# Substitutions in a minibinder against a thioredoxin domain

The target surface covered by this binder is a patch of loops and short helical stretches, where tryptophans lie among arginines and acidic side chains. It belongs to a thioredoxin domain-containing protein from leotiomyceta. The binder is a 66-residue miniprotein with three helices.

Target sequence: MPIITTKEPASAVAESLKAEASEAKPAYLVVYASHRNGRSWCGDCTAAEPYIEKKFGGNEHTVRVVYAGLPEEWRTKENPWRQAPFNVTNLPTLIKVSGEKKWEKLVEADVYDQKKLDGFVGGNSH

Starting binder sequence: GSNQLSEAQKRRLRRMFMRMYMRLARQGYSPQQIRAIMLQTLRRMAEQEEYALMKAEFDEFMYEMQ

Structure prediction before any mutation:
């Protein structure tokens, strides 16, 4: 399954990403706002969803999906996705992990910019 | 929970958002158009660190206006 929604603790997600990631085969995580009454409270997250579904819906790449919380949960500095190693400050954020210390991010509207998304994930070879 | 915006700052920000929203609505813009215009304005005017805090308030405001 190329898109994996998880409710595991952030620490477990971090360990999985580090264990799976390499330069040759990066591991990916997308952090969205949670849903309130059946829809995201974050408009940029709603806009990003179809782009993530299309990019990761095949078998070429796998992405984990996590929800960072409702607004009150997201605003706190103690939110685990705001903490190391994730250090997320914007929603949505797509993280590319290529090594224990190589965590790159694509944020907000860049996630639903097809060229930027393709370069970030599919290897814009230069 | 730690909010870097005070309650007074949140109220001022929400009043500004409401004024902008109502002005654009009276001009006939759709909610989607209003969101895009207001967000672009926010991105131009806010310093980077304050932007992230203001963006969360903006997203919640826009959600409530649906």
């Amino acid at each position: 399954m190329p898109i994996i929604t998880t409710k595991e603790p952030a620490s477990a997600v971090a360990e999985s990403l580090k264990a799976e990631a390499s330069e040759a085969k990066p591991a990916y995580l997308v952090v969205y706002a949670s849903h309130r009454n059946g829809r995201s409270w974050c408009g940029d997250c709603t806009a990003a969803e179809p782009y993530i579904e299309k990019k990761f819906g095949g078998n070429e790449h796998t992405v984990r999906v996590v929800y960072a919380g409702l607004p009150e949960e997201w605003r706190t500095k103690e939110n685990p996705w705001r903490q190391a190693p994730f250090n997320v400050t914007n929603l949505p954020t797509l993280i590319k992990v290529s090594g224990e210390k190589k965590w790159e991010k694509l944020v907000e509207a860049d996630v639903y910019d097809q060229k930027k998304l393709d370069g970030f994930v599919g290897g814009n070879s230069h | 929970g730690s909010n870097q915006l005070s309650e007074a700052q949140k109220r001022r920000l929400r009043r500004m958002f409401m004024r902008m929203y109502m002005r654009l609505a009276r001009q006939g813009y759709s909610p989607q158009q209003i969101r895009a215009i207001m967000l672009q304005t926010l991105r131009r005017m806010a310093e980077q660190e304050e932007y992230a805090l203001m963006k969360a308030e903006f997203d919640e405001f826009m959600y409530e206006m649906q």

All structures and binding effects described here are computed predictions, not laboratory measurements. Each step compares one substitution with the parent sequence, meaning the best design up to that point.

## The chain ends and the target's acidic residues

Problem 1. Binder N3, in the N-terminal loop, only grazes target R75. Would the N3W variant outcompete the parent sequence for the target?

Solution. Plausibly not; they are predicted to be evenly matched, and N3 stays. The tryptophan rests against target K77 and R82, but contact with such flexible side chains may be worth little.

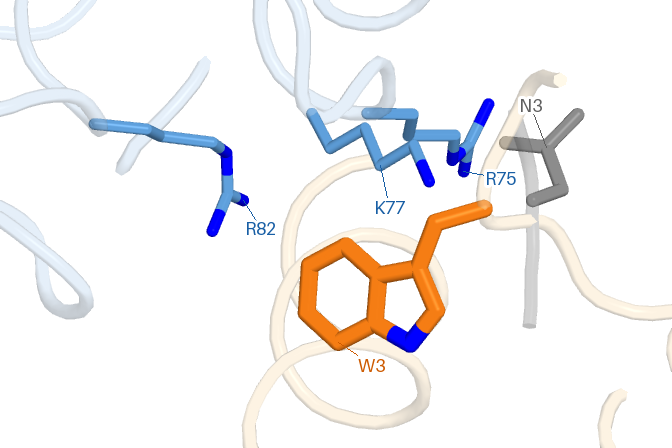
N3W near target R75, K77 and R82, with the old side chain in gray, the new one in orange and target residues in blue. In every panel, a dashed line is a polar contact in that particular model; a bond that most other predictions lack is treated as absent in the text.

Problem 2. Binder R35, in helix 2, lies against target G43 and forms a salt bridge with D44. Does R35K raise, lower or preserve binding?

Solution. It lowers predicted binding, so R35 stays. The variant has no reliably modelled position on the target. Lysine keeps the charge, which suggests that arginine's reach or its broad guanidinium group also matters.

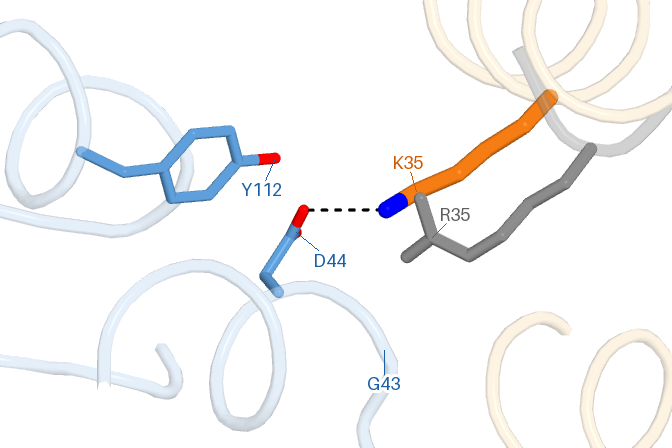
R35K with target G43, D44 and Y112.

Problem 3. Binder Q66, at the C-terminus, touches target R39 and hydrogen-bonds to it. True or false: Q66M would cost the binder some of its binding?

Solution. False; predicted binding is retained, though without a gain, so Q66 stays. Methionine loses the hydrogen bond and only brushes R39. A bond at a mobile chain end probably contributes little.

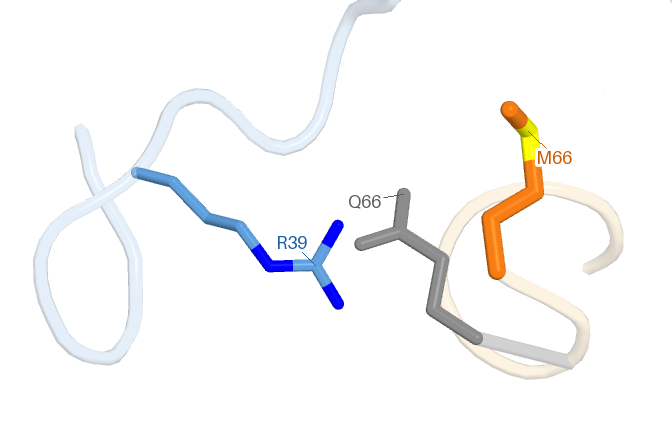
Q66M beside target R39.

Problem 4. Binder Y51, in helix 3, leans on target E108 and hydrogen-bonds to it. Is Y51T likely to hurt the interaction?

Solution. Yes, it is predicted to hurt badly, and Y51 is kept. No dependable bound arrangement emerges. Threonine also has a hydroxyl, but is probably too short to bring it to E108 or to replace the ring's packing.

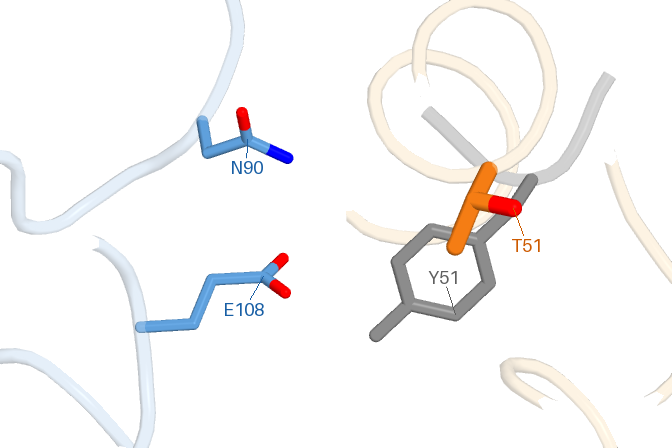
Y51T with target N90 and E108.

Problem 5. Binder N3 makes only glancing contact with target R75. Would N3Y outcompete the parent sequence?

Solution. Plausibly not; the two look level in the predictions, and the parent sequence stands. Tyrosine merely skims target R75 and K77. With tryptophan also neutral, this loop position seems to gain nothing from an aromatic ring.

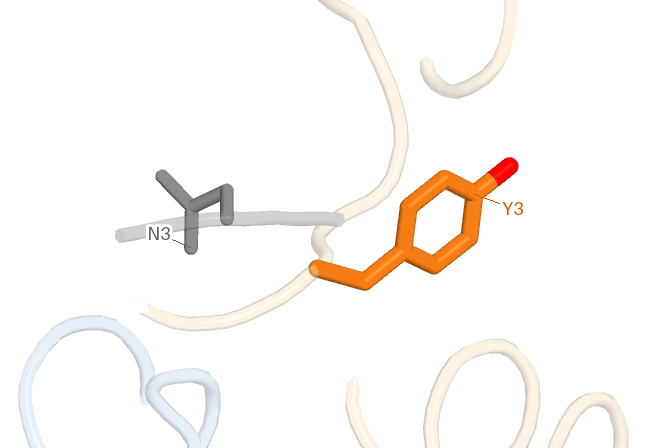
N3Y, with the old binder laid onto the new pose.

## The middle of helix 3

Problem 6. Binder K55, in helix 3, forms a salt bridge with target D44. Does K55E raise, lower or preserve binding?

Solution. It lowers predicted binding sharply, so K55 stays. The variant cannot be placed with confidence. Reversing the charge removes the salt bridge and probably sets one carboxylate against another, where binder D59 already lies close to target D44.

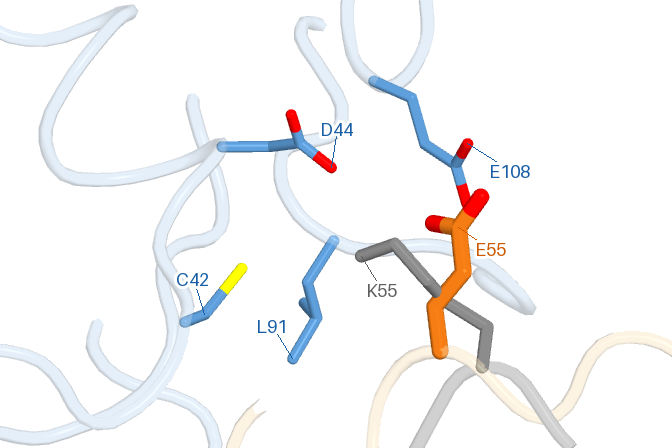
K55E laid onto the earlier design's pose, with target C42, D44, L91 and E108.

Problem 7. Binder A56, in helix 3, lightly touches target W41, W74 and R75. True or false: A56R would cost the binder some of its binding?

Solution. True, a large loss is predicted, and the substitution is dropped. No trustworthy complex results. A long, positive side chain may fit poorly against the tryptophans and be repelled by target R75.

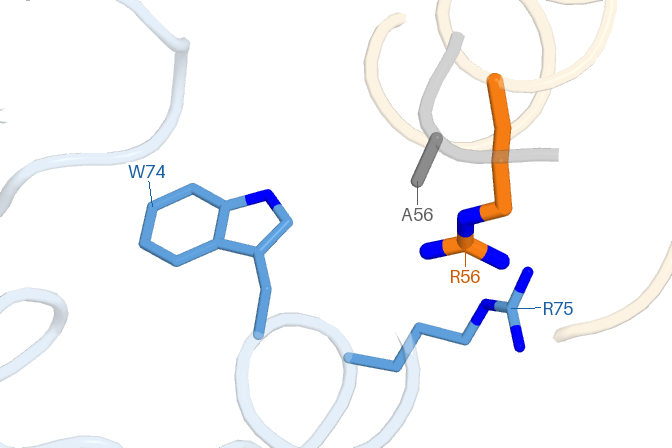
A56R with target W74 and R75.

Problem 8. Binder E57, next along helix 3, forms a salt bridge with target R75. Could you say whether E57Q is likely to hurt the interaction?

Solution. The interaction is expected to stay about the same, and E57 remains. Glutamine gives up the charge but still lies against R75. The bridge may be dispensable because binder E60 also pairs with that arginine.

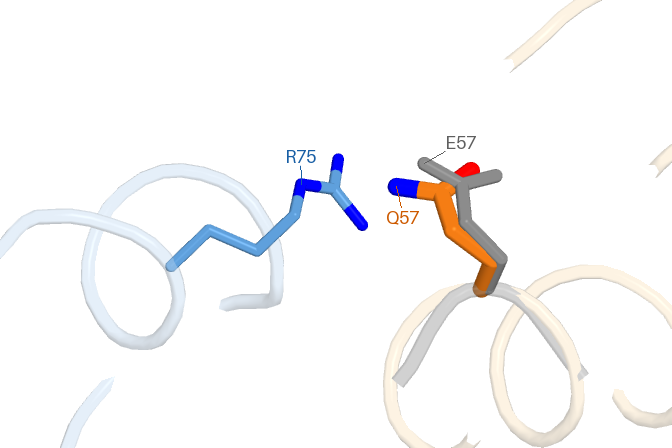
E57Q beside target R75.

## Helix 2

Problem 9. Binder P31, early in helix 2, has no lasting contact with the target. Would P31F outcompete the parent sequence?

Solution. Yes, the prediction is that it would, and P31F is carried forward. Phenylalanine makes no lasting contact either. A like-charge approach between binder E60 and target E72 disappears elsewhere, but the contacts do not clearly explain the gain. Replacing proline may subtly alter how the helices sit.

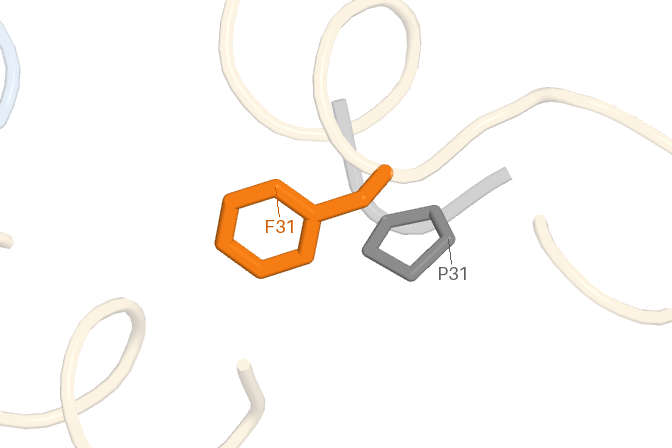
P31F, with no target residue near enough to draw.

Problem 10. Binder R43, in helix 2, forms a salt bridge with target E108. Does R43A raise, lower or preserve binding?

Solution. It lowers predicted binding greatly, so R43 stays. The modelled binder finds no convincing placement. Alanine has neither the charge nor the length to pair with E108, and the hydrogen bond from binder Y51 apparently cannot compensate.

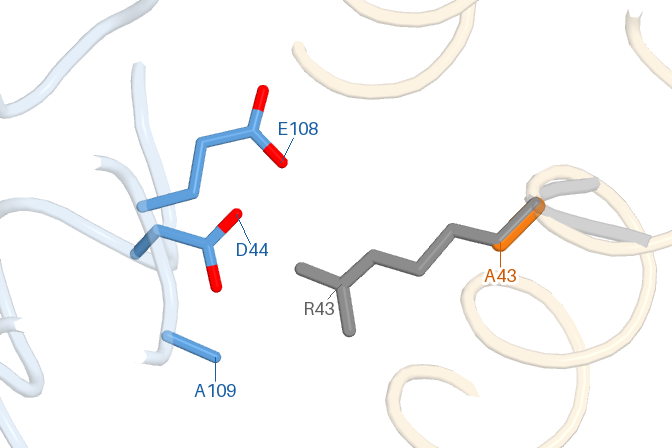
R43A laid onto the earlier design's pose, with target D44, E108 and A109.

## The target's R36 loop and the binder's N-terminus

Problem 11. Binder Y63, late in helix 3, nestles against target R36, R39, S40 and W41 and hydrogen-bonds to the R36 backbone. True or false: Y63Q would cost the binder some of its binding?

Solution. True, much of the predicted binding is lost, and Y63 is kept. The binder adopts a different pose, with the glutamine against target M1 and P2. The shift suggests that tyrosine's ring and hydroxyl help anchor helix 3 on the target loop.

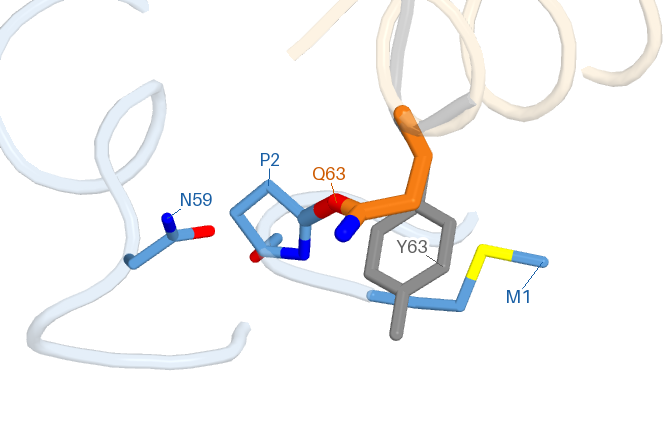
Y63Q with target M1, P2 and N59, the old binder laid onto the new pose.

Problem 12. Binder S2, in the N-terminal loop, has no regular partner on the target. Is S2N likely to hurt the interaction?

Solution. No, the predicted interaction hardly changes, and S2 stays. Asparagine finds no steady partner either, so this exchange of small polar residues probably happens mostly in solvent.

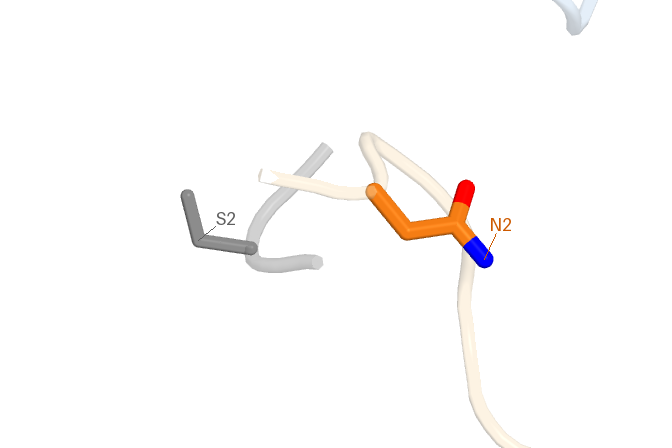
S2N, with the old binder laid onto the new pose.

## Around target D44 and E108

Problem 13. Binder K55 reaches from helix 3 to pair with target D44. Would K55I outcompete the parent sequence?

Solution. No, it is predicted to lose by a wide margin, and K55 remains. Its bound position is uncertain. Isoleucine adds no negative charge yet fares poorly, as glutamate does, so losing the salt bridge is a likely cause common to both.

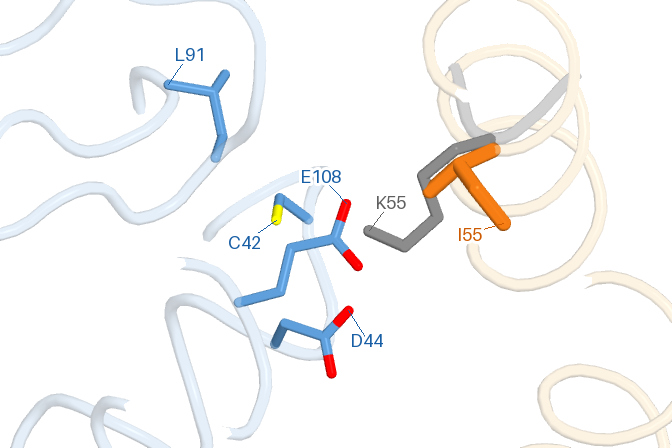
K55I laid onto the earlier design's pose, with target C42, D44, L91 and E108.

Problem 14. Binder R43, in helix 2, is salt-bridged to target E108. Does R43H raise, lower or preserve binding?

Solution. It lowers computed binding, so R43 stays. Histidine scarcely reaches E108. It is shorter than arginine and mostly uncharged at neutral pH, and together with the alanine result this points to a need for a long, positive side chain.

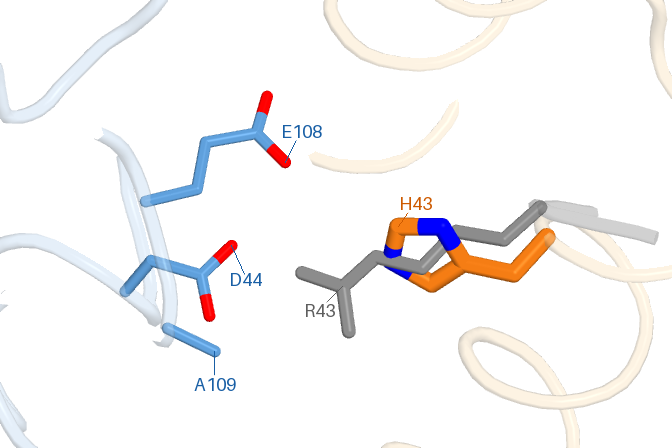
R43H with target D44, E108 and A109.

## The target's tryptophans and the binder's loops

Problem 15. Binder A56, in helix 3, makes only faint contact with target W41 and R75 in the current parent sequence. True or false: A56I would cost the binder some of its binding?

Solution. False; a large gain is predicted, and A56I joins P31F in the parent sequence. Isoleucine fits against target W41, W74 and R75. Its branched hydrocarbon probably fills space that alanine leaves open, covering the aromatic rings without the length and charge of arginine.

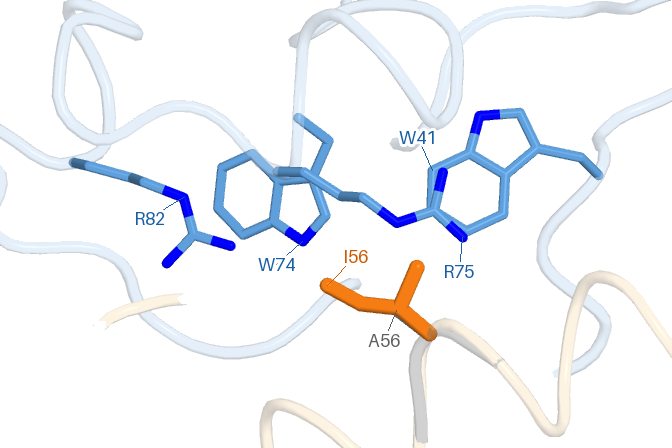
A56I with target W41, W74, R75 and R82.

Problem 16. Binder Y29, in the loop between helices 1 and 2, makes no sustained contact with the target. Could you say whether Y29L is likely to hurt the interaction?

Solution. The modelled interaction stays much the same, and Y29 is kept. Leucine likewise has no steady partner on the target, so the ring and hydroxyl appear unimportant to this interface.

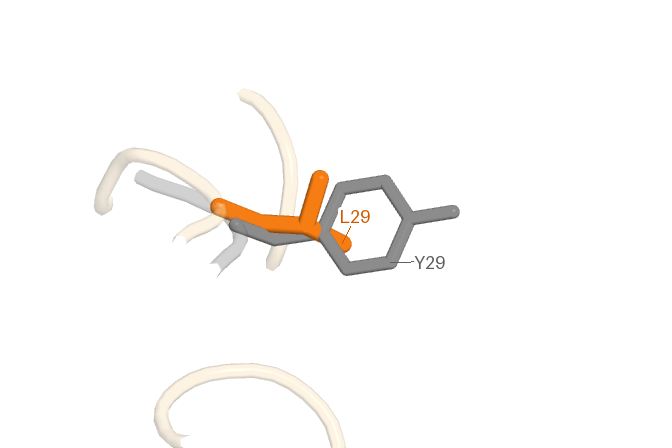
Y29L, with no target residue near enough to draw.

Problem 17. Binder S2, in the N-terminal loop, still lacks a consistent target contact. Would S2N outcompete the parent sequence now that it carries I56?

Solution. Plausibly not; they are predicted to be evenly matched, and S2 stays. This time asparagine brushes target K77, presumably too lightly to matter.

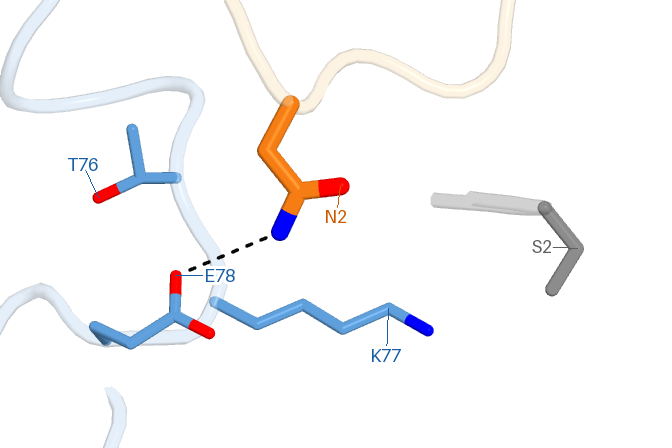
S2N with target T76, K77 and E78, the old binder laid onto the new pose.

## Helix 3 around target W41

Problem 18. Binder Y63 sits against target R36, R39, S40 and W41, with backbone hydrogen bonds linking it to R36 and R39. Does Y63R raise, lower or preserve binding?

Solution. It lowers predicted binding steeply, so Y63 stays. No well-defined complex emerges. Like glutamine, arginine lacks the aromatic ring that seems to suit this loop, and its charge may also be unwelcome beside two target arginines.

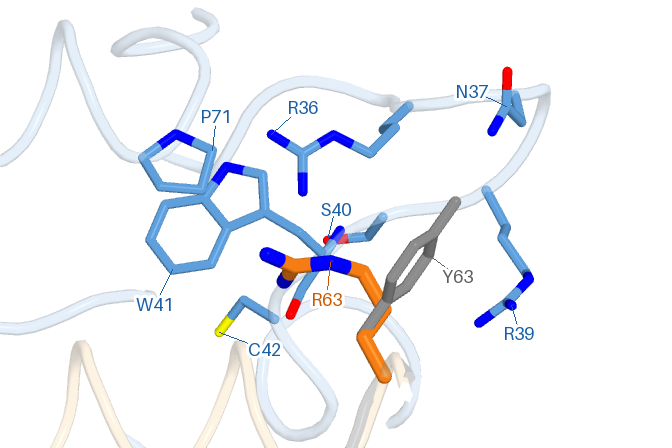
Y63R laid onto the earlier design's pose, with target residues including R36, R39, S40 and W41.

Problem 19. Binder I56, in helix 3, is in close contact with target W41, W74 and R75. True or false: I56Q would cost the binder some of its binding?

Solution. True, a loss is predicted, and I56 is kept. Glutamine still lies against W41 and R75 and adds a hydrogen bond to the backbone of target P71. However, the packing with W74 goes, as does the salt bridge between binder E60 and target R36. The new bond probably cannot repay these losses and the cost of partly burying a polar amide.

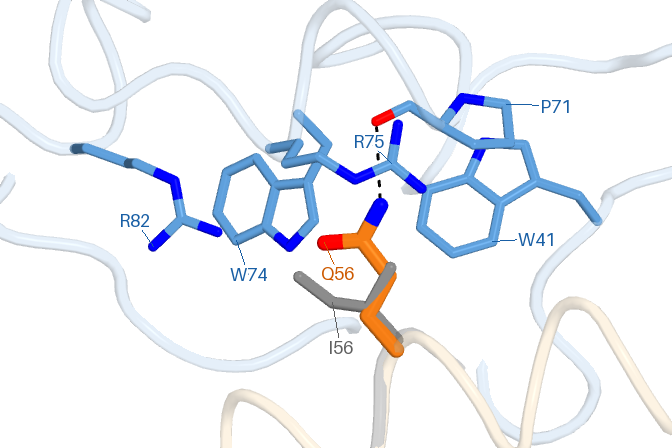
I56Q with target W41, P71, W74, R75 and R82.

## The whole interface

The best design of the series carries P31F and A56I. It is predicted to bind far better than the starting sequence, and its interface is modelled with confidence.

Final binder sequence: GSNQLSEAQKRRLRRMFMRMYMRLARQGYSFQQIRAIMLQTLRRMAEQEEYALMKIEFDEFMYEMQ

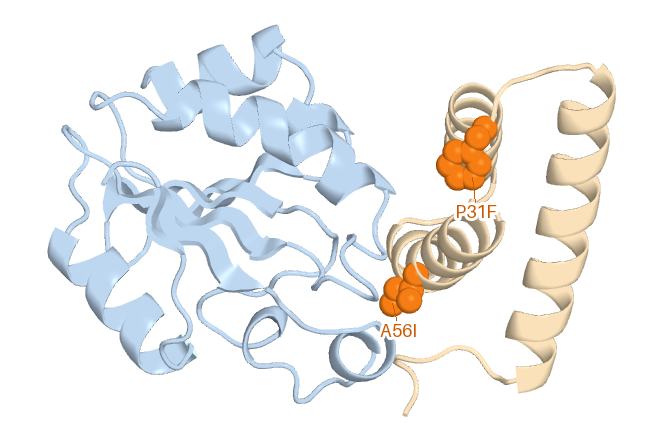
The final complex, with the target in pale blue, the binder in pale orange and the side chains changed by P31F and A56I as orange spheres.

The predictions favor a binder that combines close packing around the target's tryptophans with positive charge facing its acidic residues. At binder position 56 they prefer isoleucine, a branched hydrophobic residue that reaches target W41, W74 and R75, over a small, polar or positively charged one. At position 63 they prefer tyrosine, which offers the target's R36 loop both a ring and a hydrogen bond.

On the acidic side, they favor binder R35 and K55 facing target D44, and binder R43 and Y51 facing target E108. Shape and reach appear to count along with chemistry, since lysine does not replace arginine at 35 and threonine does not replace tyrosine at 51.

Phenylalanine is favored over proline at binder position 31, for reasons the contacts leave open. Positions 2, 3, 29, 57 and 66 tolerate the substitutions tried, without predicted benefit. The changes that the predictions warn against are shortening, neutralizing or reversing the charge of the partners of target D44 and E108, removing either interface tyrosine, and placing arginine at binder position 56 or 63, next to the target's own arginines.